The target was a bacterial corrinoid adenosyltransferase.

Target sequence: MVTWRTGSGDRGMTDLLGRRRVSKSDAIIEALGDVDEATSHIGLARAAVSWGGEWGPGVLEQVQRDLYGLMSELAMPPNHSQAHRLPTDRLEWLDQTLVDLKGRIAIPNEFVLPGSTVGGGHLDVARAVVRRAERAVVRVLEASADDPDLGYPTNPILSSYLNRLSLVLYFMARLQEAESGDPPRLASSQPS

Starting binder sequence: MAIEEYIEMQLGKEGKTLPQISAIANDIAYFYAVTDDAEGALALARKLLAAVKDNPKKMERARMQLLHSNLPEEVKEEVKKIN

All structures and binding outcomes described here came from computational prediction, and none was measured.

## Round 1: S69H

The predicted effect of S69H was that binding became neither stronger nor weaker. In the starting design, binder loop residue S69 made a backbone hydrogen bond to target R164. Histidine instead rested against the neighbouring target residue, N163, and hydrogen-bonded to it.

Elsewhere, binder Y30 gained a hydrogen bond to the backbone of target S166, and binder H68 gained one to target E134. However, binder N26 lost its bonds to target E134 and N163, and binder D27 lost its salt bridge with target R131. These gains and losses may have roughly cancelled. The starting design remained the parent sequence.

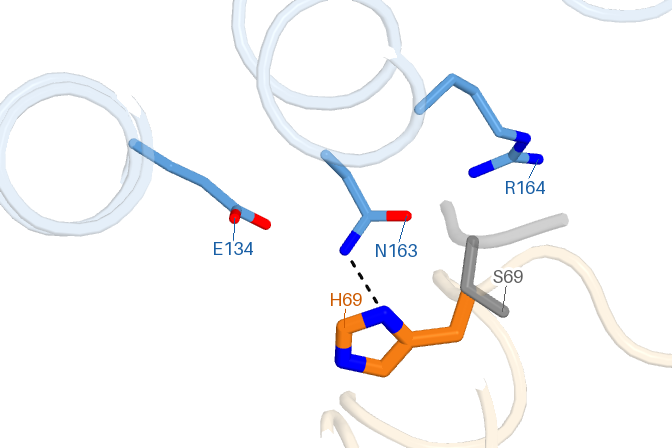
S69H near target E134, N163 and R164, with the old side chain in gray, the new one in orange and target residues in blue. Only one of the repeated predictions is pictured each time, with dashes for its possible hydrogen bonds; the text goes by what most predictions agree on, which may be fewer bonds.

## Round 2: F31I

For the F31I variant, binding was expected to be weaker than that of the parent sequence. Position 31 lay in binder helix 2, where phenylalanine and isoleucine alike only grazed target N109.

The differences appeared at other positions. Target N109 lost its backbone hydrogen bond with binder I3 and its packing against binder T35, while binder A33 moved from target L167 to F171. A β-branched side chain may have altered how the helix sat, loosening the hold on the target loop around N109. F31 was kept.

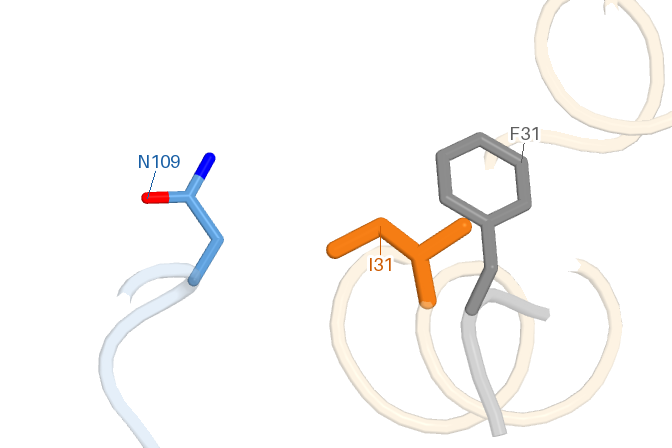
F31I beside target N109.

## Round 3: M1Y

With M1Y, the binder was predicted to bind the target less well. Its N-terminal methionine had only brushed target E110 and F111. Tyrosine settled against target N109, but binder I3 lost both its backbone hydrogen bond to that residue and its packing on target N109 and E110. The new contact apparently came at the expense of more useful ones, and the substitution was dropped.

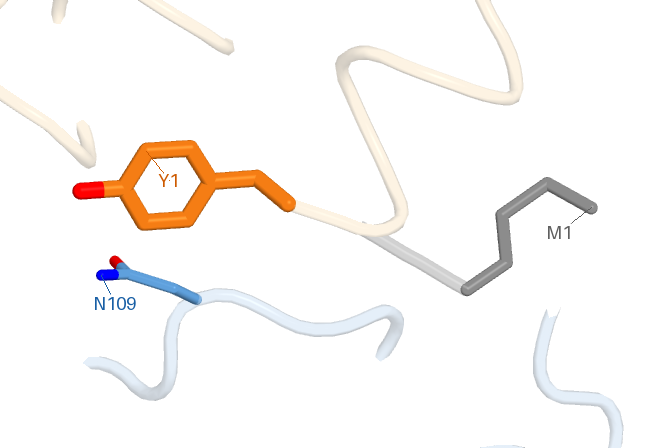
M1Y beside target N109, with the old binder superimposed on the new pose.

## Round 4: A33Y

The computed effect of A33Y was much weaker binding. A33, near the end of binder helix 2, had made a backbone hydrogen bond to target K102 and nestled against target L167. The variant could not be placed reliably on the target, so its contacts were unknown. One plausible reading is that the helix approached the target closely here, leaving room for a methyl group but little for an aromatic ring. The parent sequence was unchanged.

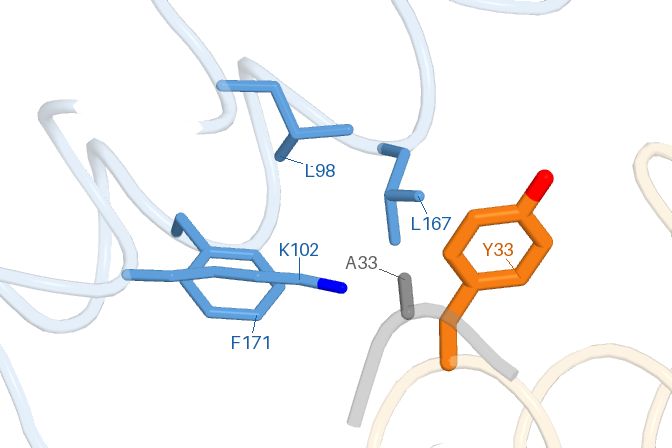
A33Y among target L98, K102, L167 and F171.

## Round 5: M1D

For M1D, binding was expected to be weaker than with the parent sequence. Aspartate at the binder's N-terminus traded methionine's faint contact with target E110 and F111 for an equally faint one with target N109. Meanwhile, binder I3 lost its backbone hydrogen bond and packing with N109, and binder E4 lost its hydrogen bond to the same residue.

Tyrosine and aspartate have very different chemistry, yet both disturbed binder I3. This suggested that position 1 mattered through its influence on its neighbours. M1 stayed.

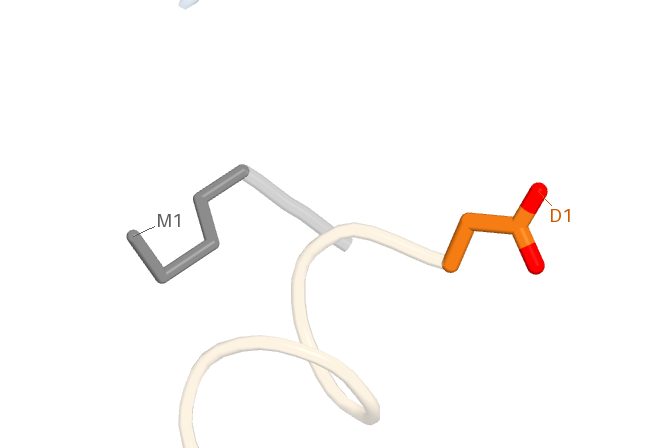
M1D, with the old binder superimposed on the new pose and no target residue near enough to be drawn.

## Round 6: D27Q+V34W+S69T

With D27Q+V34W+S69T, the binder was predicted to bind far worse. In binder helix 2, D27 had formed a salt bridge with target R131, and V34 had lightly touched target I107, P108, N109 and F171. Binder loop residue S69 had made its backbone hydrogen bond to target R164.

No dependable bound structure emerged for the variant. Glutamine removed the charge needed for the salt bridge, tryptophan added considerable bulk, and threonine put a branch into the loop. Any of these could have contributed, and none was carried forward.

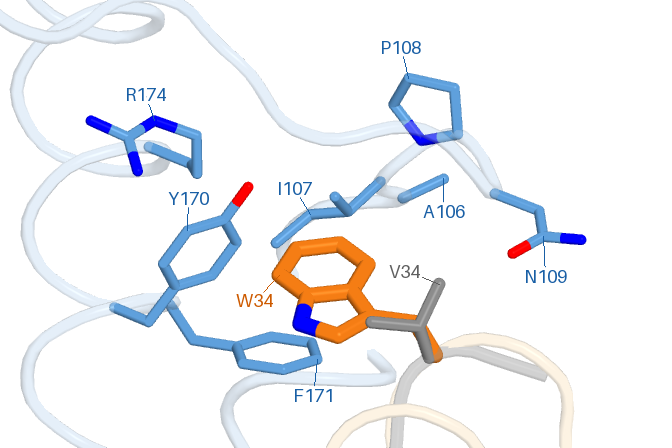
V34W near target I107, P108, N109, Y170 and F171, with the variant superimposed on the earlier design's pose.

## Round 7: D36Y

The predicted effect of D36Y was a large loss of binding strength. D36, in the loop after binder helix 2, had paired with the positive charge of target K102. Tyrosine could not supply that salt bridge, which may explain the result, although the modelled complex was too uncertain to show what it did instead. D36 was retained.

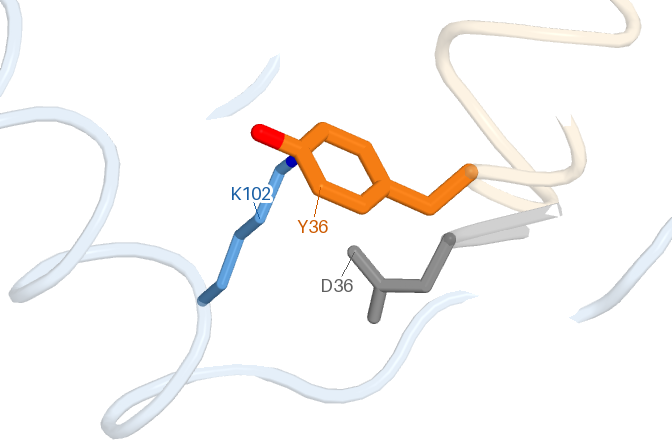
D36Y beside target K102.

## Round 8: A29G

For the A29G variant, binding was expected to be stronger than that of the parent sequence. Contacts at this position in binder helix 2 did not explain the gain, since alanine and glycine both made only marginal contact with target L167.

The adjacent binder residue, Y30, did change. It gave up a hydrogen bond to target Y170, began to pack against target R127, and hydrogen-bonded to the side chain and backbone of target S166. Glycine usually destabilizes a helix, but removing the methyl group may have let this one settle differently against the target. The A29G variant became the parent sequence.

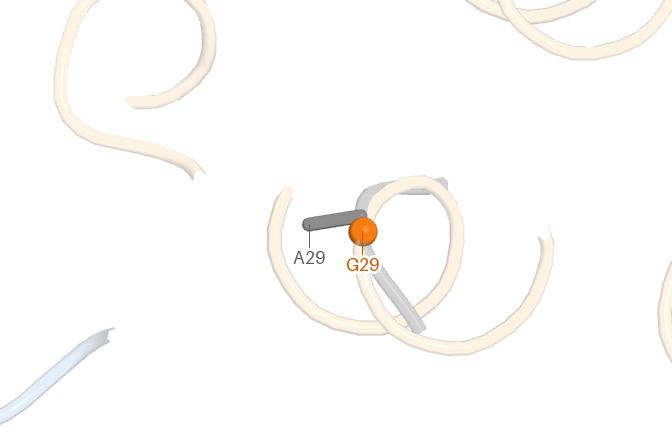
A29G, with no target residue near enough to be drawn.

## Round 9: S22E+A33W+V34Y

With S22E+A33W+V34Y, the binder was predicted to bind much less well than the new parent sequence. All three positions lay in binder helix 2. S22 had rested on target R135, and V34 on target I107, N109 and F171. A33 had packed against target L167 and F171 while making its backbone hydrogen bond to target K102.

The variant had no trustworthy placement on the target. A glutamate near an arginine is chemically reasonable, whereas adjacent aromatic rings could easily crowd a surface fitted to alanine and valine. Crowding was only an inference, because the substitutions came together. All were discarded.

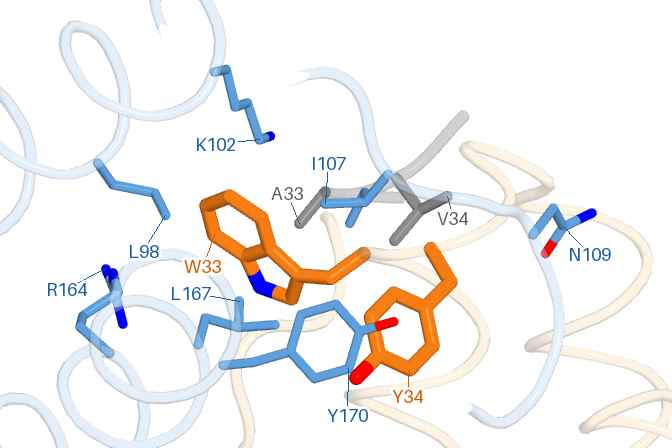
A33W+V34Y among target L98, K102, I107, N109, R164, L167 and Y170.

## Round 10: A33Y

The predicted effect of A33Y, now on the parent sequence containing G29, was again much weaker binding. This time the contacts could be read. Tyrosine still lay against target L167 and F171, but the backbone hydrogen bond to target K102 was gone.

Binder I3 also lost its backbone hydrogen bond to target N109, and binder Y30 lost its packing on target R127 and its bond to the side chain of target S166. Accommodating the ring seemed to disturb the interface well beyond position 33. Alanine stayed.

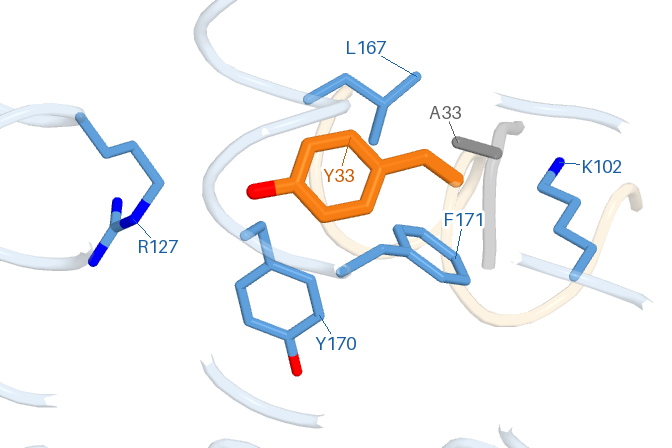
A33Y with target K102, R127, L167, Y170 and F171.

## Round 11: E4Y+Y30F+A33Y

For E4Y+Y30F+A33Y, binding was expected to be far weaker than that of the parent sequence. In binder helix 1, E4 had hydrogen-bonded to target N109, whereas Y4 found no lasting partner. Binder F30, lacking tyrosine's hydroxyl, made no hydrogen bonds to target S166 and lay against target F111, L167 and Y170. Binder Y33 kept the backbone bond to target K102 but packed on target L98 and K102 in place of L167 and F171.

New packing appeared elsewhere, including binder L18 on target E142, while binder I3 again lost its backbone bond to target N109. A33Y alone had already caused a large predicted loss, so this round said little about the other two substitutions. The combination was dropped.

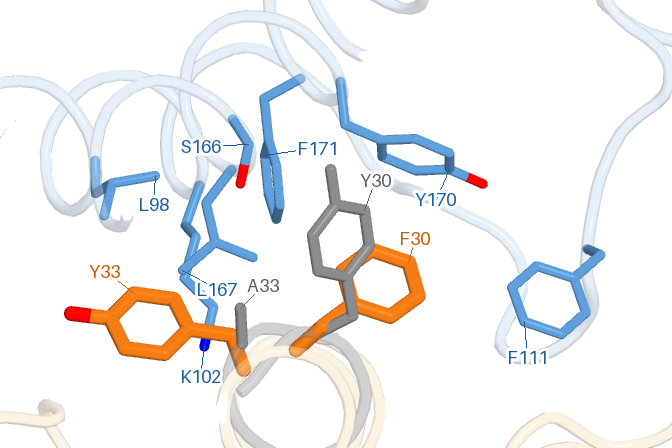
Y30F+A33Y among target L98, K102, F111, S166, L167, Y170 and F171.

## Round 12: Y30L

With Y30L, the binder was predicted to bind far better. Tyrosine at this helix 2 position had packed against target R127, S166, L167 and Y170 and hydrogen-bonded to S166. Leucine gave up the polar contacts and sat against target F111, L167 and Y170, a largely hydrophobic patch.

Binder N26 also shifted its hydrogen bonding from target N163 to R131, and binder M64 gained contact with target L141. A compact nonpolar side chain may have suited the patch better, with no hydroxyl to strip of water. Y30L joined A29G in the parent sequence.

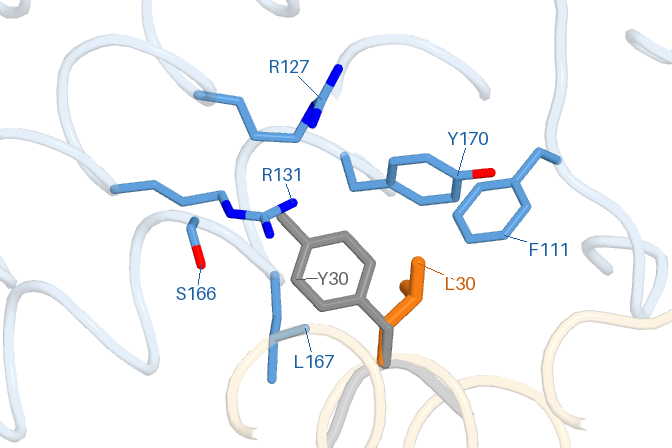
Y30L among target F111, R127, R131, S166, L167 and Y170.

## Round 13: Y6L+T35L+R61S

The modelled effect of Y6L+T35L+R61S was a steep fall in binding strength. Both leucines preserved existing packing: L6 in binder helix 1 on target F111, and L35 in binder helix 2 on target N109. In binder helix 4, R61 had lain across target V138 and formed a salt bridge with target E142, which the short serine scarcely reached.

Binder N26 also lost its hydrogen bond to target R131, and binder A33 and V34 lost packing on target L167 and N109, respectively. Removing the arginine was the most obvious chemical cost, but no variant isolated it. The parent sequence was kept.

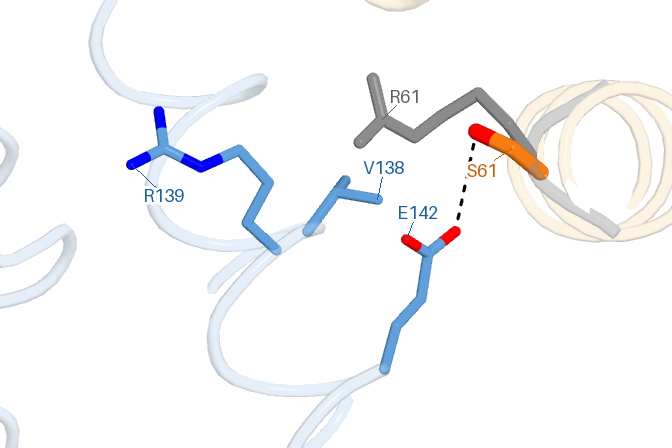
R61S near target V138, R139 and E142.

## Round 14: E4D+N26Q+E60R

For E4D+N26Q+E60R, binding was expected to be stronger than that of the parent sequence. D4 in binder helix 1 kept the hydrogen bond to target N109. In binder helix 2, N26 had hydrogen-bonded to target R131 and E134. The longer glutamine bonded to target E134, R135 and the backbone of R131, and packed against both R131 and E134.

In binder helix 4, E60 had placed a negative charge close to target D146. Arginine turned this probable repulsion into a salt bridge and also leaned on target E142. Elsewhere, binder F31 and Q65 gained packing on target N109 and V138, respectively, while binder A23 lost a backbone hydrogen bond to target R131. Both N26Q and E60R offered plausible explanations, but the credit could not be divided. All three substitutions entered the parent sequence.

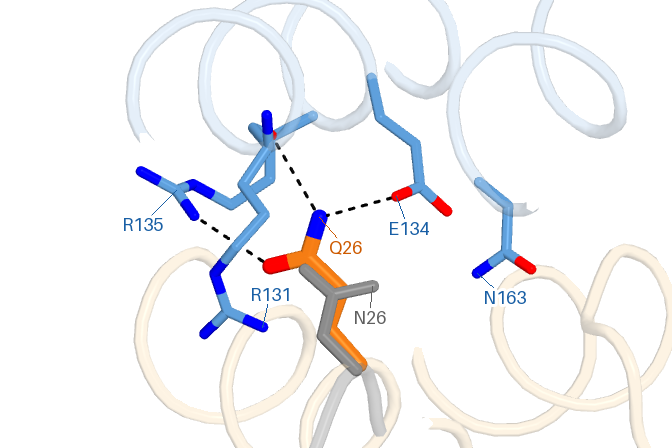
N26Q among target R131, E134, R135 and N163.

## Round 15: Q26W

With Q26W, the binder was predicted to bind less well. Tryptophan spread across target R127, R131, S166 and L167 and hydrogen-bonded to S166, but gave up glutamine's bonds to target R131, E134 and R135.

Binder H68 gained packing on target S159, whereas binder A33, Q65 and N70 lost theirs on target L167, V138 and R164, respectively. A flexible amide probably suited this charged patch better than a bulky ring did. Q26 was retained.

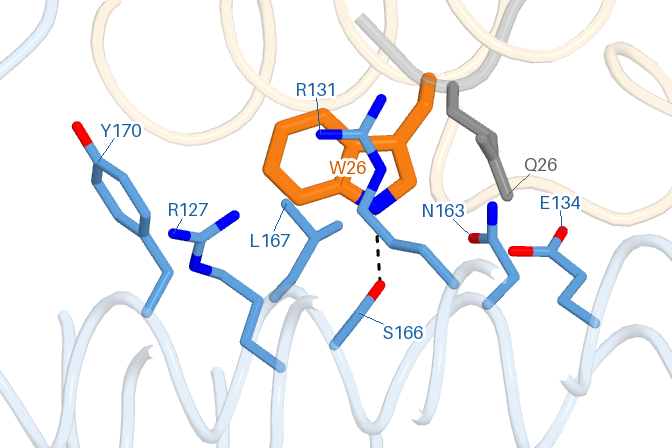
Q26W among target R127, R131, E134, N163, S166, L167 and Y170.

## What the predictions favored

The best design overall carried E4D+N26Q+A29G+Y30L+E60R. It was predicted to bind far better than the starting design, and its interface was modelled with confidence.

Final binder sequence: MAIDEYIEMQLGKEGKTLPQISAIAQDIGLFYAVTDDAEGALALARKLLAAVKDNPKKMRRARMQLLHSNLPEEVKEEVKKIN

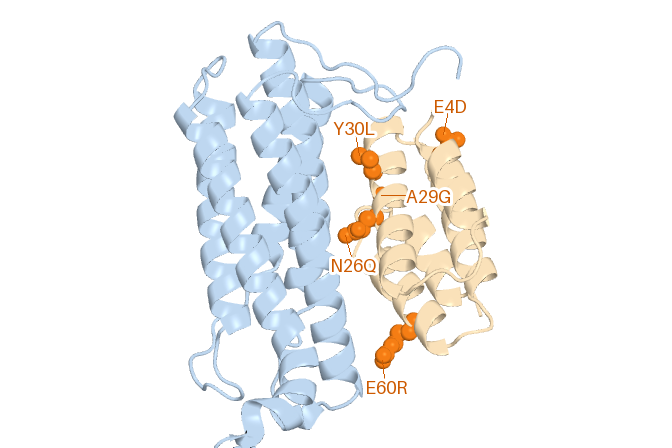
The final complex, with the target in pale blue, the binder in pale orange and the side chains that differ from the start as orange spheres.

Along binder helix 2, the predictions favored modest nonpolar side chains against the hydrophobic surface formed by target I107, F111, L167, Y170 and F171. The best design used leucine at 30, alanine at 33 and valine at 34, with glycine at 29 apparently helping indirectly.

Around that surface, they favored complementary polar groups. Binder D27 and D36 paired with target R131 and K102, and binder R60 and R61 with target D146 and E142. Binder Q26 and Q65 hydrogen-bonded to target E134, while binder H68, S69 and N70 engaged the target helix from S159 to L167. On the target loop from N109 to F111, binder I3 and Y6 supplied packing, and binder I3 and D4 supplied hydrogen bonds. Several of these positions were changed only in combination or not at all, so their preferences were less certain.

The predictions most clearly disfavored tyrosine at binder position 33 or in place of D36. They also disfavored tryptophan at 26, and the substitutions at 1 and 31 that loosened the binder's hold on target N109.